# Nanobody variants against TsaE

## The starting interface

The starting design is a 115-residue nanobody (VHH) modelled against TsaE, a tRNA threonylcarbamoyladenosine biosynthesis protein from the Parcubacteria group.

Starting nanobody: QLQLVESGGGLVQAGGSMRLSCAASRNAFFYVMGWHRQAPGKQRELVAKIELFTPNYADSVKGRFTISRDNTKNTVYLQMNSLKVEDTAVYYCAAGKGEGDFDYWGQGTQVTVSS

Target: MSRKEKKSAIRIETRSSAETQEMAKMLAETIAATSRRRAVVVGLQGELGAGKTTFAQGFARALGVTERVLSPTFVLMKIYPLKKGSFRRLVHIDCYRITSPKDITPLGLTEILKDPETIVLIEWPERMRKTIPRDALWLEFFHGAQPRERRITMEGFSKALRSGLTRPHAL

Predicted structure:
Amino acid sequence: MSRKEKKSAIRIETRSSAETQEMAKMLAETIAATSRRRAVVVGLQGELGAGKTTFAQGFARALGVTERVLSPTFVLMKIYPLKKGSFRRLVHIDCYRITSPKDITPLGLTEILKDPETIVLIEWPERMRKTIPRDALWLEFFHGAQPRERRITMEGFSKALRSGLTRPHAL
Amino acid sequence: QLQLVESGGGLVQAGGSMRLSCAASRNAFFYVMGWHRQAPGKQRELVAKIELFTPNYADSVKGRFTISRDNTKNTVYLQMNSLKVEDTAVYYCAAGKGEGDFDYWGQGTQVTVSS
Repeated sequence: MSRKEKKSAIRIETRSSAETQEMAKMLAETIAATSRRRAVVVGLQGELGAGKTTFAQGFARALGVTERVLSPTFVLMKIYPLKKGSFRRLVHIDCYRITSPKDITPLGLTEILKDPETIVLIEWPERMRKTIPRDALWLEFFHGAQPRERRITMEGFSKALRSGLTRPHAL
Repeated sequence: QLQLVESGGGLVQAGGSMRLSCAASRNAFFYVMGWHRQAPGKQRELVAKIELFTPNYADSVKGRFTISRDNTKNTVYLQMNSLKVEDTAVYYCAAGKGEGDFDYWGQGTQVTVSS
């Protein structure tokens, strides 16, 4: 990461799960309004209970997923068909149990990452950092000062979504 | 391309209240949204801003003004209570990318506080 991209990180404080889900909704809508040449990748890094699952639920609901969204810790990957907007599928990956690069090979990520109609949501993305594109949105979740507060940092937003938030570009 | 339209201004007596609205043409949640004001012959000044969920206020309005947003309507509000004649100004809604500058501006709405 260049120093310029780190300086453009967005810092978000939420005071409840409802605010975390609202932020997730607004991010999903921003992503859905953009076009790009390959999959949008969103990484969710953070300690247990820091808000990743809350975020994932709000994010998926905003994209039109109607079934219950759970972290796919044991199955590693779950695919949700999407019917709205420019995306056709949400791929939810949980890397908690990944210990070597060989664990990732069966996922077929090379083909998934090339598909511009796919959004990929990755929990514990640091476990597969070398596979994650440099233009991925990288969210890191922390507990805040109060029990229900969370701090979320989002890196790569302007690079991944430049045409949607920071300025219009070729869409 | 982001367009901002203010509404809600008008005439009010000192001590009264008024609510300004700023409708954004699209999802502006990740912009810093702010209200500025400019009285005749004076420099434009930031009055309040909201960054994501966090509001901030100029000292001159702290405790009297509240900025808020409704993300379902892409709208930002400025609730102004305990108005003073000194609050008389054209109020502008503005949006920026989060580094202190505001890149998009509305056309403004007049607020006049009479004694």

Numbering is sequential along each chain and follows no antibody scheme. All structures and outcomes here are computed: each verdict comes from how a predicted interface is rated, with no assay behind it.

In CDR1, binder Asn27 hydrogen-bonds to target Thr30 and the Met26 backbone, while binder Phe29 and Phe30 cover a hydrophobic surface around target Met23, Met26, Leu27, Met154 and Phe157. In CDR2, Leu52 and Phe53 meet the target strand carrying Ile12. Framework Asn71 hydrogen-bonds to target Glu22, and CDR3 Lys97 lies against target Thr166.

Each variant is made from, and compared with, the parent sequence, meaning the best design so far.

## The CDR1 and CDR2 contacts

Phe53Met replaces a CDR2 ring that rests against target Ile12, Thr14, Glu19 and Met23. Predicted affinity falls sharply. The variant cannot be placed reliably on the target, which suggests that a flexible hydrophobic chain is a poor substitute for a flat ring between this strand and helix.

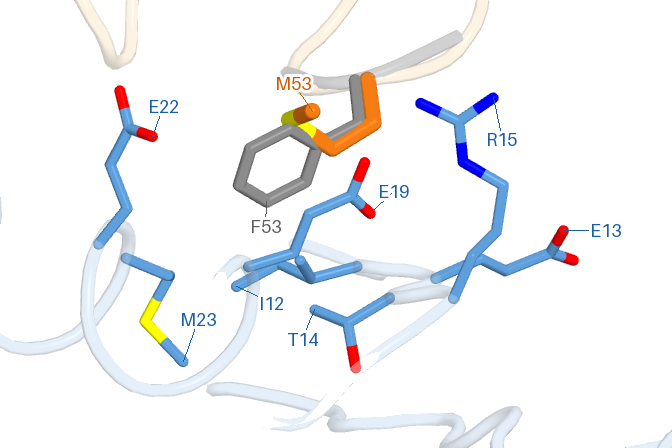
Phe53Met laid onto the parent pose near target Ile12, Thr14, Glu19 and Met23, with the old side chain gray, the new one orange and target residues blue. The close-ups each come from a single predicted structure, whose polar contacts are dashed; the text follows the consensus of the predictions, so the two can differ.

Phe30Leu/Tyr31Phe/Glu51Gln alters both loops. In the parent, Phe30 contacts target Met26, Leu27, Met154, Phe157 and Leu165, Tyr31 grazes target Leu165, and Glu51 has no steady partner. The combination is predicted to weaken binding. The nanobody adopts a different pose, with Leu30 against target Ile10, Ile12, Met154 and Phe157, Phe31 against target Ile10, and Gln51 hydrogen-bonded to the target Arg11 backbone. These strand contacts apparently do not make up for the original fit, though no single mutation can be blamed.

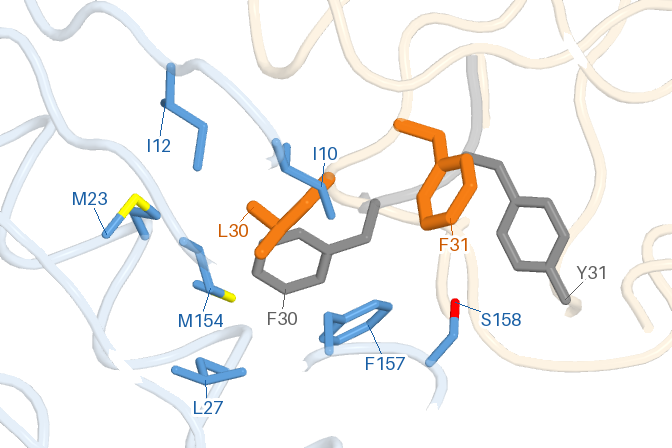
Phe30Leu and Tyr31Phe with target Ile10, Ile12, Met154 and Phe157.

Phe30Ser puts a small polar group in place of the ring that reaches target Leu27, Met154 and Phe157. The calculation strongly disfavors it, and no dependable pose emerges. Serine probably leaves this hydrophobic patch unfilled while offering a hydroxyl that has little to pair with.

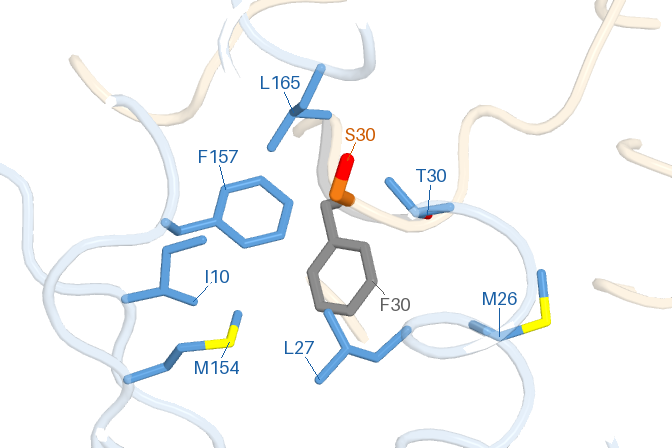
Phe30Ser laid onto the parent pose among target Met26, Leu27, Met154 and Phe157.

## CDR3 and the target's C-terminal segment

Tyr31Leu/Gly96Ala/Lys97Glu changes a tyrosine that brushes target Leu165, a glycine without steady contact, and a lysine that touches target Thr166 close to Arg167. This variant is predicted to bind more tightly and becomes the parent sequence. Binder Leu31 and Arg26 now rest on target Leu165, and Glu97 lightly meets target Lys159, Arg162 and Ser163. Binder Asn71 loses its packing against target Glu22. Reversing the charge plausibly relieves repulsion from this basic segment, but the variant does not separate the three mutations.

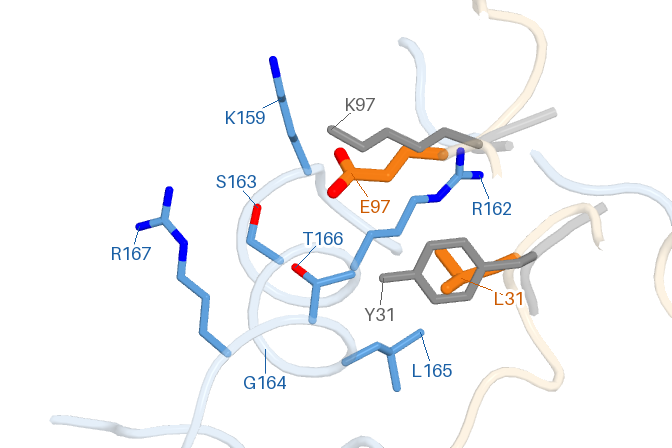
Lys97Glu and Tyr31Leu beside target Lys159, Arg162, Leu165 and Arg167.

## The hydrophobic face

Phe30Leu, now on its own, shortens a side chain that contacts target Met26, Leu27, Met154 and Phe157. Predicted affinity drops steeply, and the complex has no trustworthy arrangement. Hydrophobicity alone seems insufficient, since leucine lacks the ring's reach and broad face. The earlier variant containing Leu30 does find a pose, but a different and less favored one.

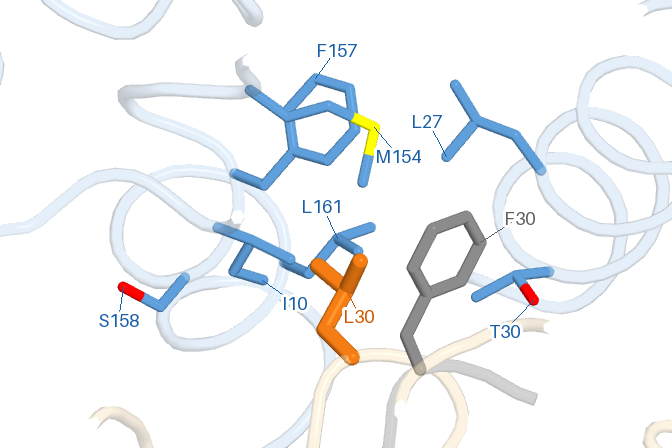
Phe30Leu with target Ile10, Leu27, Met154 and Phe157.

Phe30Leu/Leu52Val/Phe53Ile combines that mutation with two in CDR2, where Leu52 touches target Ile12 and Phe53 spans target Ile12, Thr14, Glu19 and Met23. The result is predicted to bind far more weakly. Its placement is too uncertain to assign contacts. Losing both rings is a likely cause, and the effect of Val52 cannot be read separately.

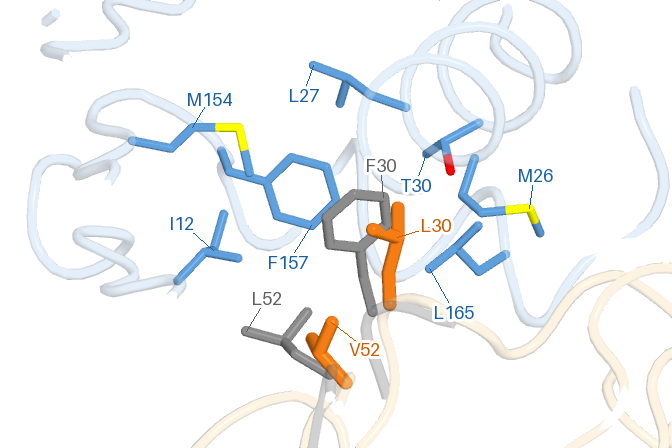
Phe30Leu and Leu52Val laid onto the parent pose near target Ile12, Leu27, Met154 and Phe157.

Phe30Trp/Phe53Ser/Glu97Leu enlarges the ring facing target Met154 and Phe157, removes the one by target Thr14 and Glu19, and takes away the charge near target Lys159 and Arg162. This set is heavily disfavored by the calculation, with no settled pose. Tryptophan may be too bulky, serine too small and leucine ill suited to basic neighbors, but their shares in the loss are unknown.

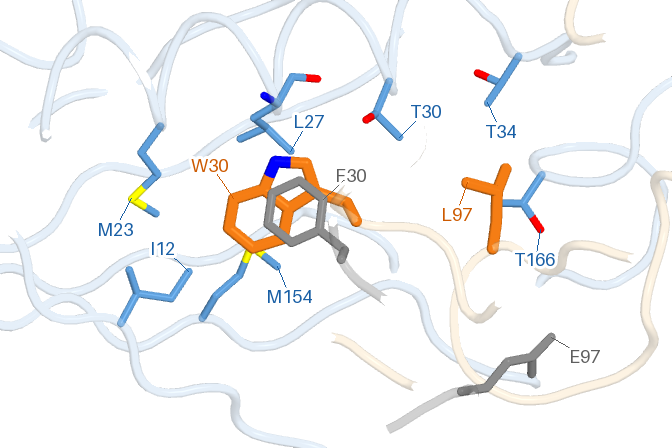
Phe30Trp and Glu97Leu with target Met23, Leu27, Met154 and Thr166.

Phe29Met exchanges the CDR1 ring lying across target Met23 and Met26 for a flexible thioether chain. It is predicted to weaken binding greatly, and the nanobody no longer has a well-defined position. Methionines often pack well against aromatic faces, so the rigid ring may give this target helix a support that another methionine cannot.

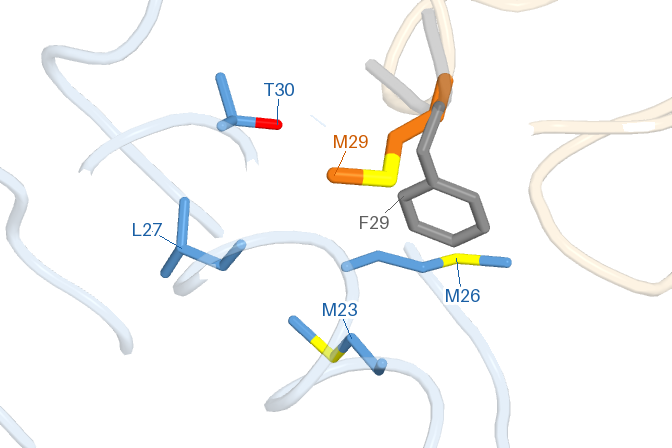
Phe29Met beside target Met23, Met26, Leu27 and Thr30.

## The flanks of CDR1

Leu31Tyr restores the starting residue at a position where leucine contacts target Leu165. Predicted affinity rises, and this variant is carried forward as the parent sequence. Tyr31 lies against target Arg162, which also gains a hydrogen bond to the backbone of binder Phe30. Binder Arg26 gives up its contacts with target Gly164 and Leu165. The tyrosine may help by holding the arginine near CDR1. Only Gly96Ala/Lys97Glu now distinguishes the parent from the start, so that pair is favored without Leu31.

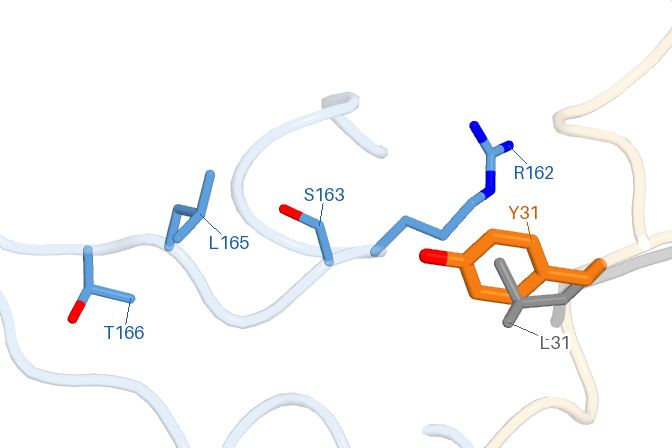
Leu31Tyr with target Arg162, Ser163, Leu165 and Thr166.

Arg26Val/Asn27His/Phe29Leu rewrites the beginning of CDR1. In the parent, Arg26 hydrogen-bonds to the target Ser163 backbone, Asn27 bonds to target Thr30 and the Met26 backbone, and Phe29 covers target Met23 and Met26. Much weaker binding is predicted, with no reliable pose to inspect. The loss of the ring, the disruption of hydrogen bonds, or both could be responsible.

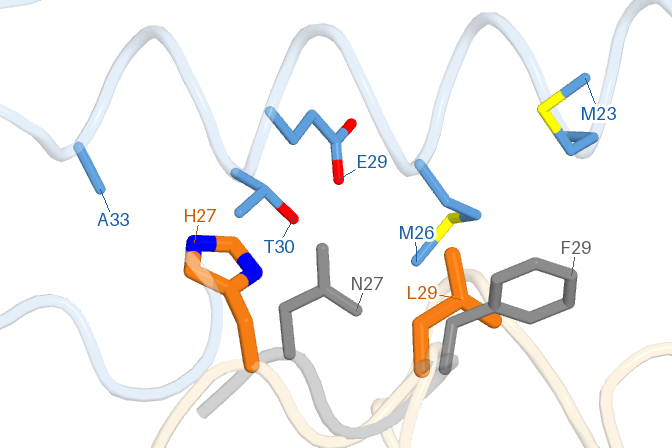
Asn27His and Phe29Leu laid onto the parent pose near target Met23, Met26 and Thr30.

## Along the target helix and its neighboring strand

Phe53Leu places a branched aliphatic group where the ring now contacts target Ile12, Thr14, Glu19, Glu22 and Met23. There is a large fall in predicted affinity, and the binding geometry becomes uncertain. Like methionine, leucine keeps the hydrophobic character but probably cannot cover the same shallow stretch of side chains.

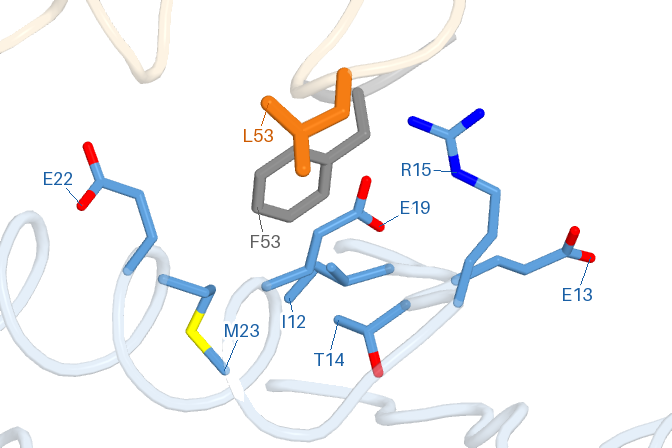
Phe53Leu laid onto the parent pose beside target Ile12, Thr14, Glu19, Glu22 and Met23.

Phe53Ile offers the same target residues a side chain branched closer to the backbone. The calculation again disfavors the change by a wide margin and gives no convincing placement. Moving the branch does not help, which points to a need for the ring's size or flatness.

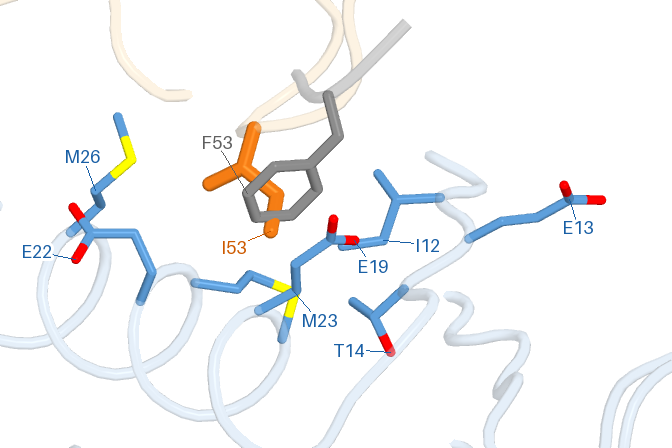
Phe53Ile with target Ile12, Thr14, Glu19, Glu22 and Met23.

Asn27Ser shortens the residue that hydrogen-bonds to target Thr30 and the Met26 backbone. The variant is predicted to bind more weakly, though the loss is smaller than for the single phenylalanine replacements. Ser27 only skims target Met26, and both hydrogen bonds are gone. Its hydroxyl presumably cannot bridge the partners that the longer amide reaches.

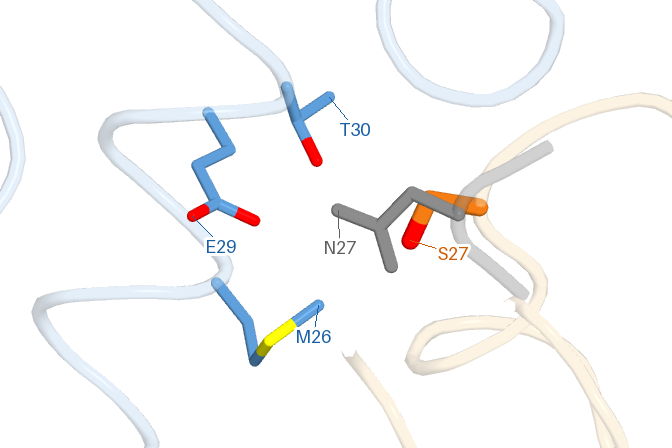
Asn27Ser beside target Met26, Glu29 and Thr30.

Phe30Leu/Phe53Ile/Glu97Pro involves all three CDRs. Parent Phe30 sits on the patch around target Met154, Phe53 lies between target Ile12 and Glu22, and Glu97 contacts target Arg162 and forms a salt bridge with target Lys159. Predicted affinity falls a long way, and no pose can be trusted. Each ring mutation is already costly alone, so the result says little about proline, which removes the charge and restricts the backbone.

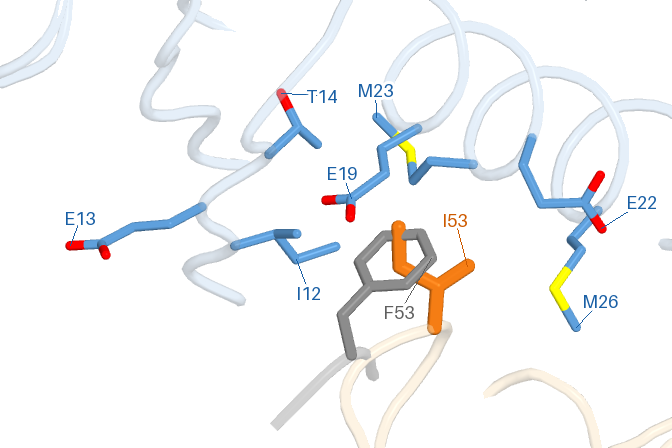
Phe53Ile from this variant, with target Ile12, Thr14, Glu19, Glu22 and Met23.

Leu52Gly removes the CDR2 side chain that leans on target Ile12. It is predicted to strengthen binding, and the variant becomes the parent sequence. Gly52 hardly reaches Ile12, but binder Phe29 now contacts that residue, and Phe30 gains target Ile10 and Met23. In exchange, Phe53 loses target Met23 and Glu97 its packing against target Lys159. Less bulk, or a more flexible backbone, may let the CDR1 rings settle closer to the strand.

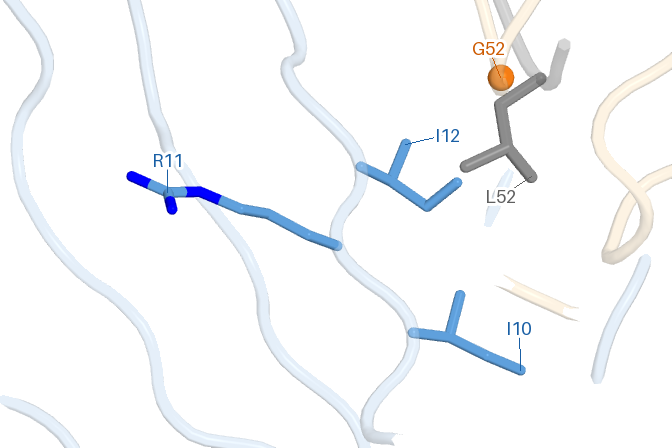
Leu52Gly beside target Ile10, Arg11 and Ile12.

Phe53Gly removes the adjacent side chain, which contacts target Ile12, Thr14, Glu19 and Glu22. This variant is predicted to bind much more weakly and lacks a dependable pose. As with the other replacements here, the likely problem is that nothing takes over the surface the ring covers.

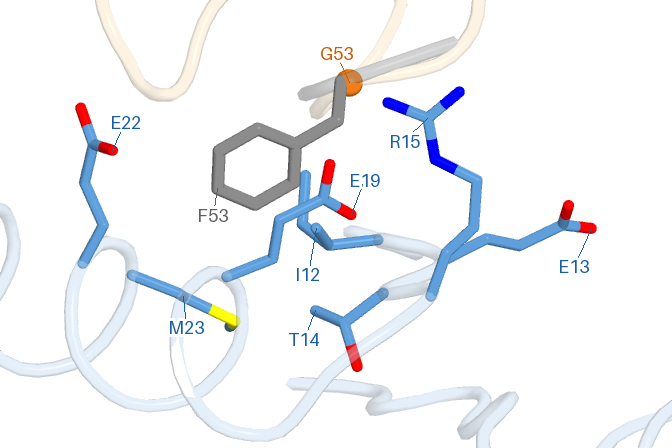
Phe53Gly laid onto the parent pose near target Ile12, Thr14, Glu19 and Glu22.

## The whole interface

The best design carries Leu52Gly/Gly96Ala/Lys97Glu and is predicted to bind far more tightly than the start, with a confidently modelled interface.

Final sequence: QLQLVESGGGLVQAGGSMRLSCAASRNAFFYVMGWHRQAPGKQRELVAKIEGFTPNYADSVKGRFTISRDNTKNTVYLQMNSLKVEDTAVYYCAAAEGEGDFDYWGQGTQVTVSS

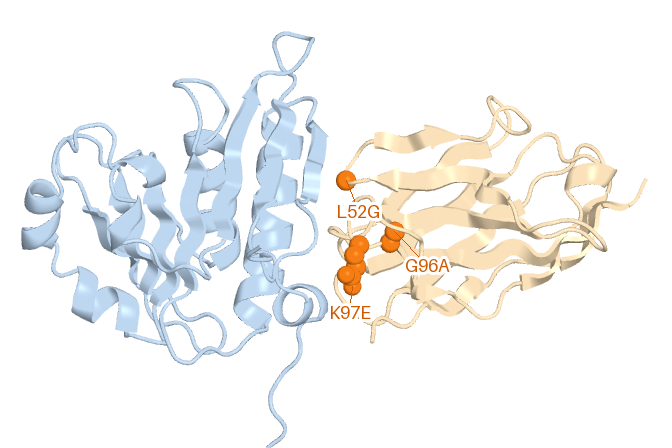
The final complex, with the target pale blue, the binder pale orange and side chains that differ from the start as orange spheres.

The predictions favor phenylalanine at binder positions 29, 30 and 53. Phe29 covers target Ile12, Met23 and Met26. Phe30 fills the patch formed by target Ile10, Met23, Met26, Leu27, Met154 and Phe157, and Phe53 spans target Ile12, Thr14, Glu19 and Glu22. Around these rings, Asn27 supplies hydrogen bonds to target Met26 and Thr30, and Asn71, which no variant changes, bonds to target Glu22.

At the edges, the calculation prefers glycine to leucine at binder position 52. It also prefers tyrosine to leucine at 31, although Tyr31 is not among the final design's steady contacts. Ala96 and Glu97 are favored as a pair, with the acidic side chain next to target Arg162. The changes to avoid are replacing any of the three rings with an aliphatic or small residue, shortening Asn27 to serine and, probably, pointing a positive charge at the target's basic C-terminal segment.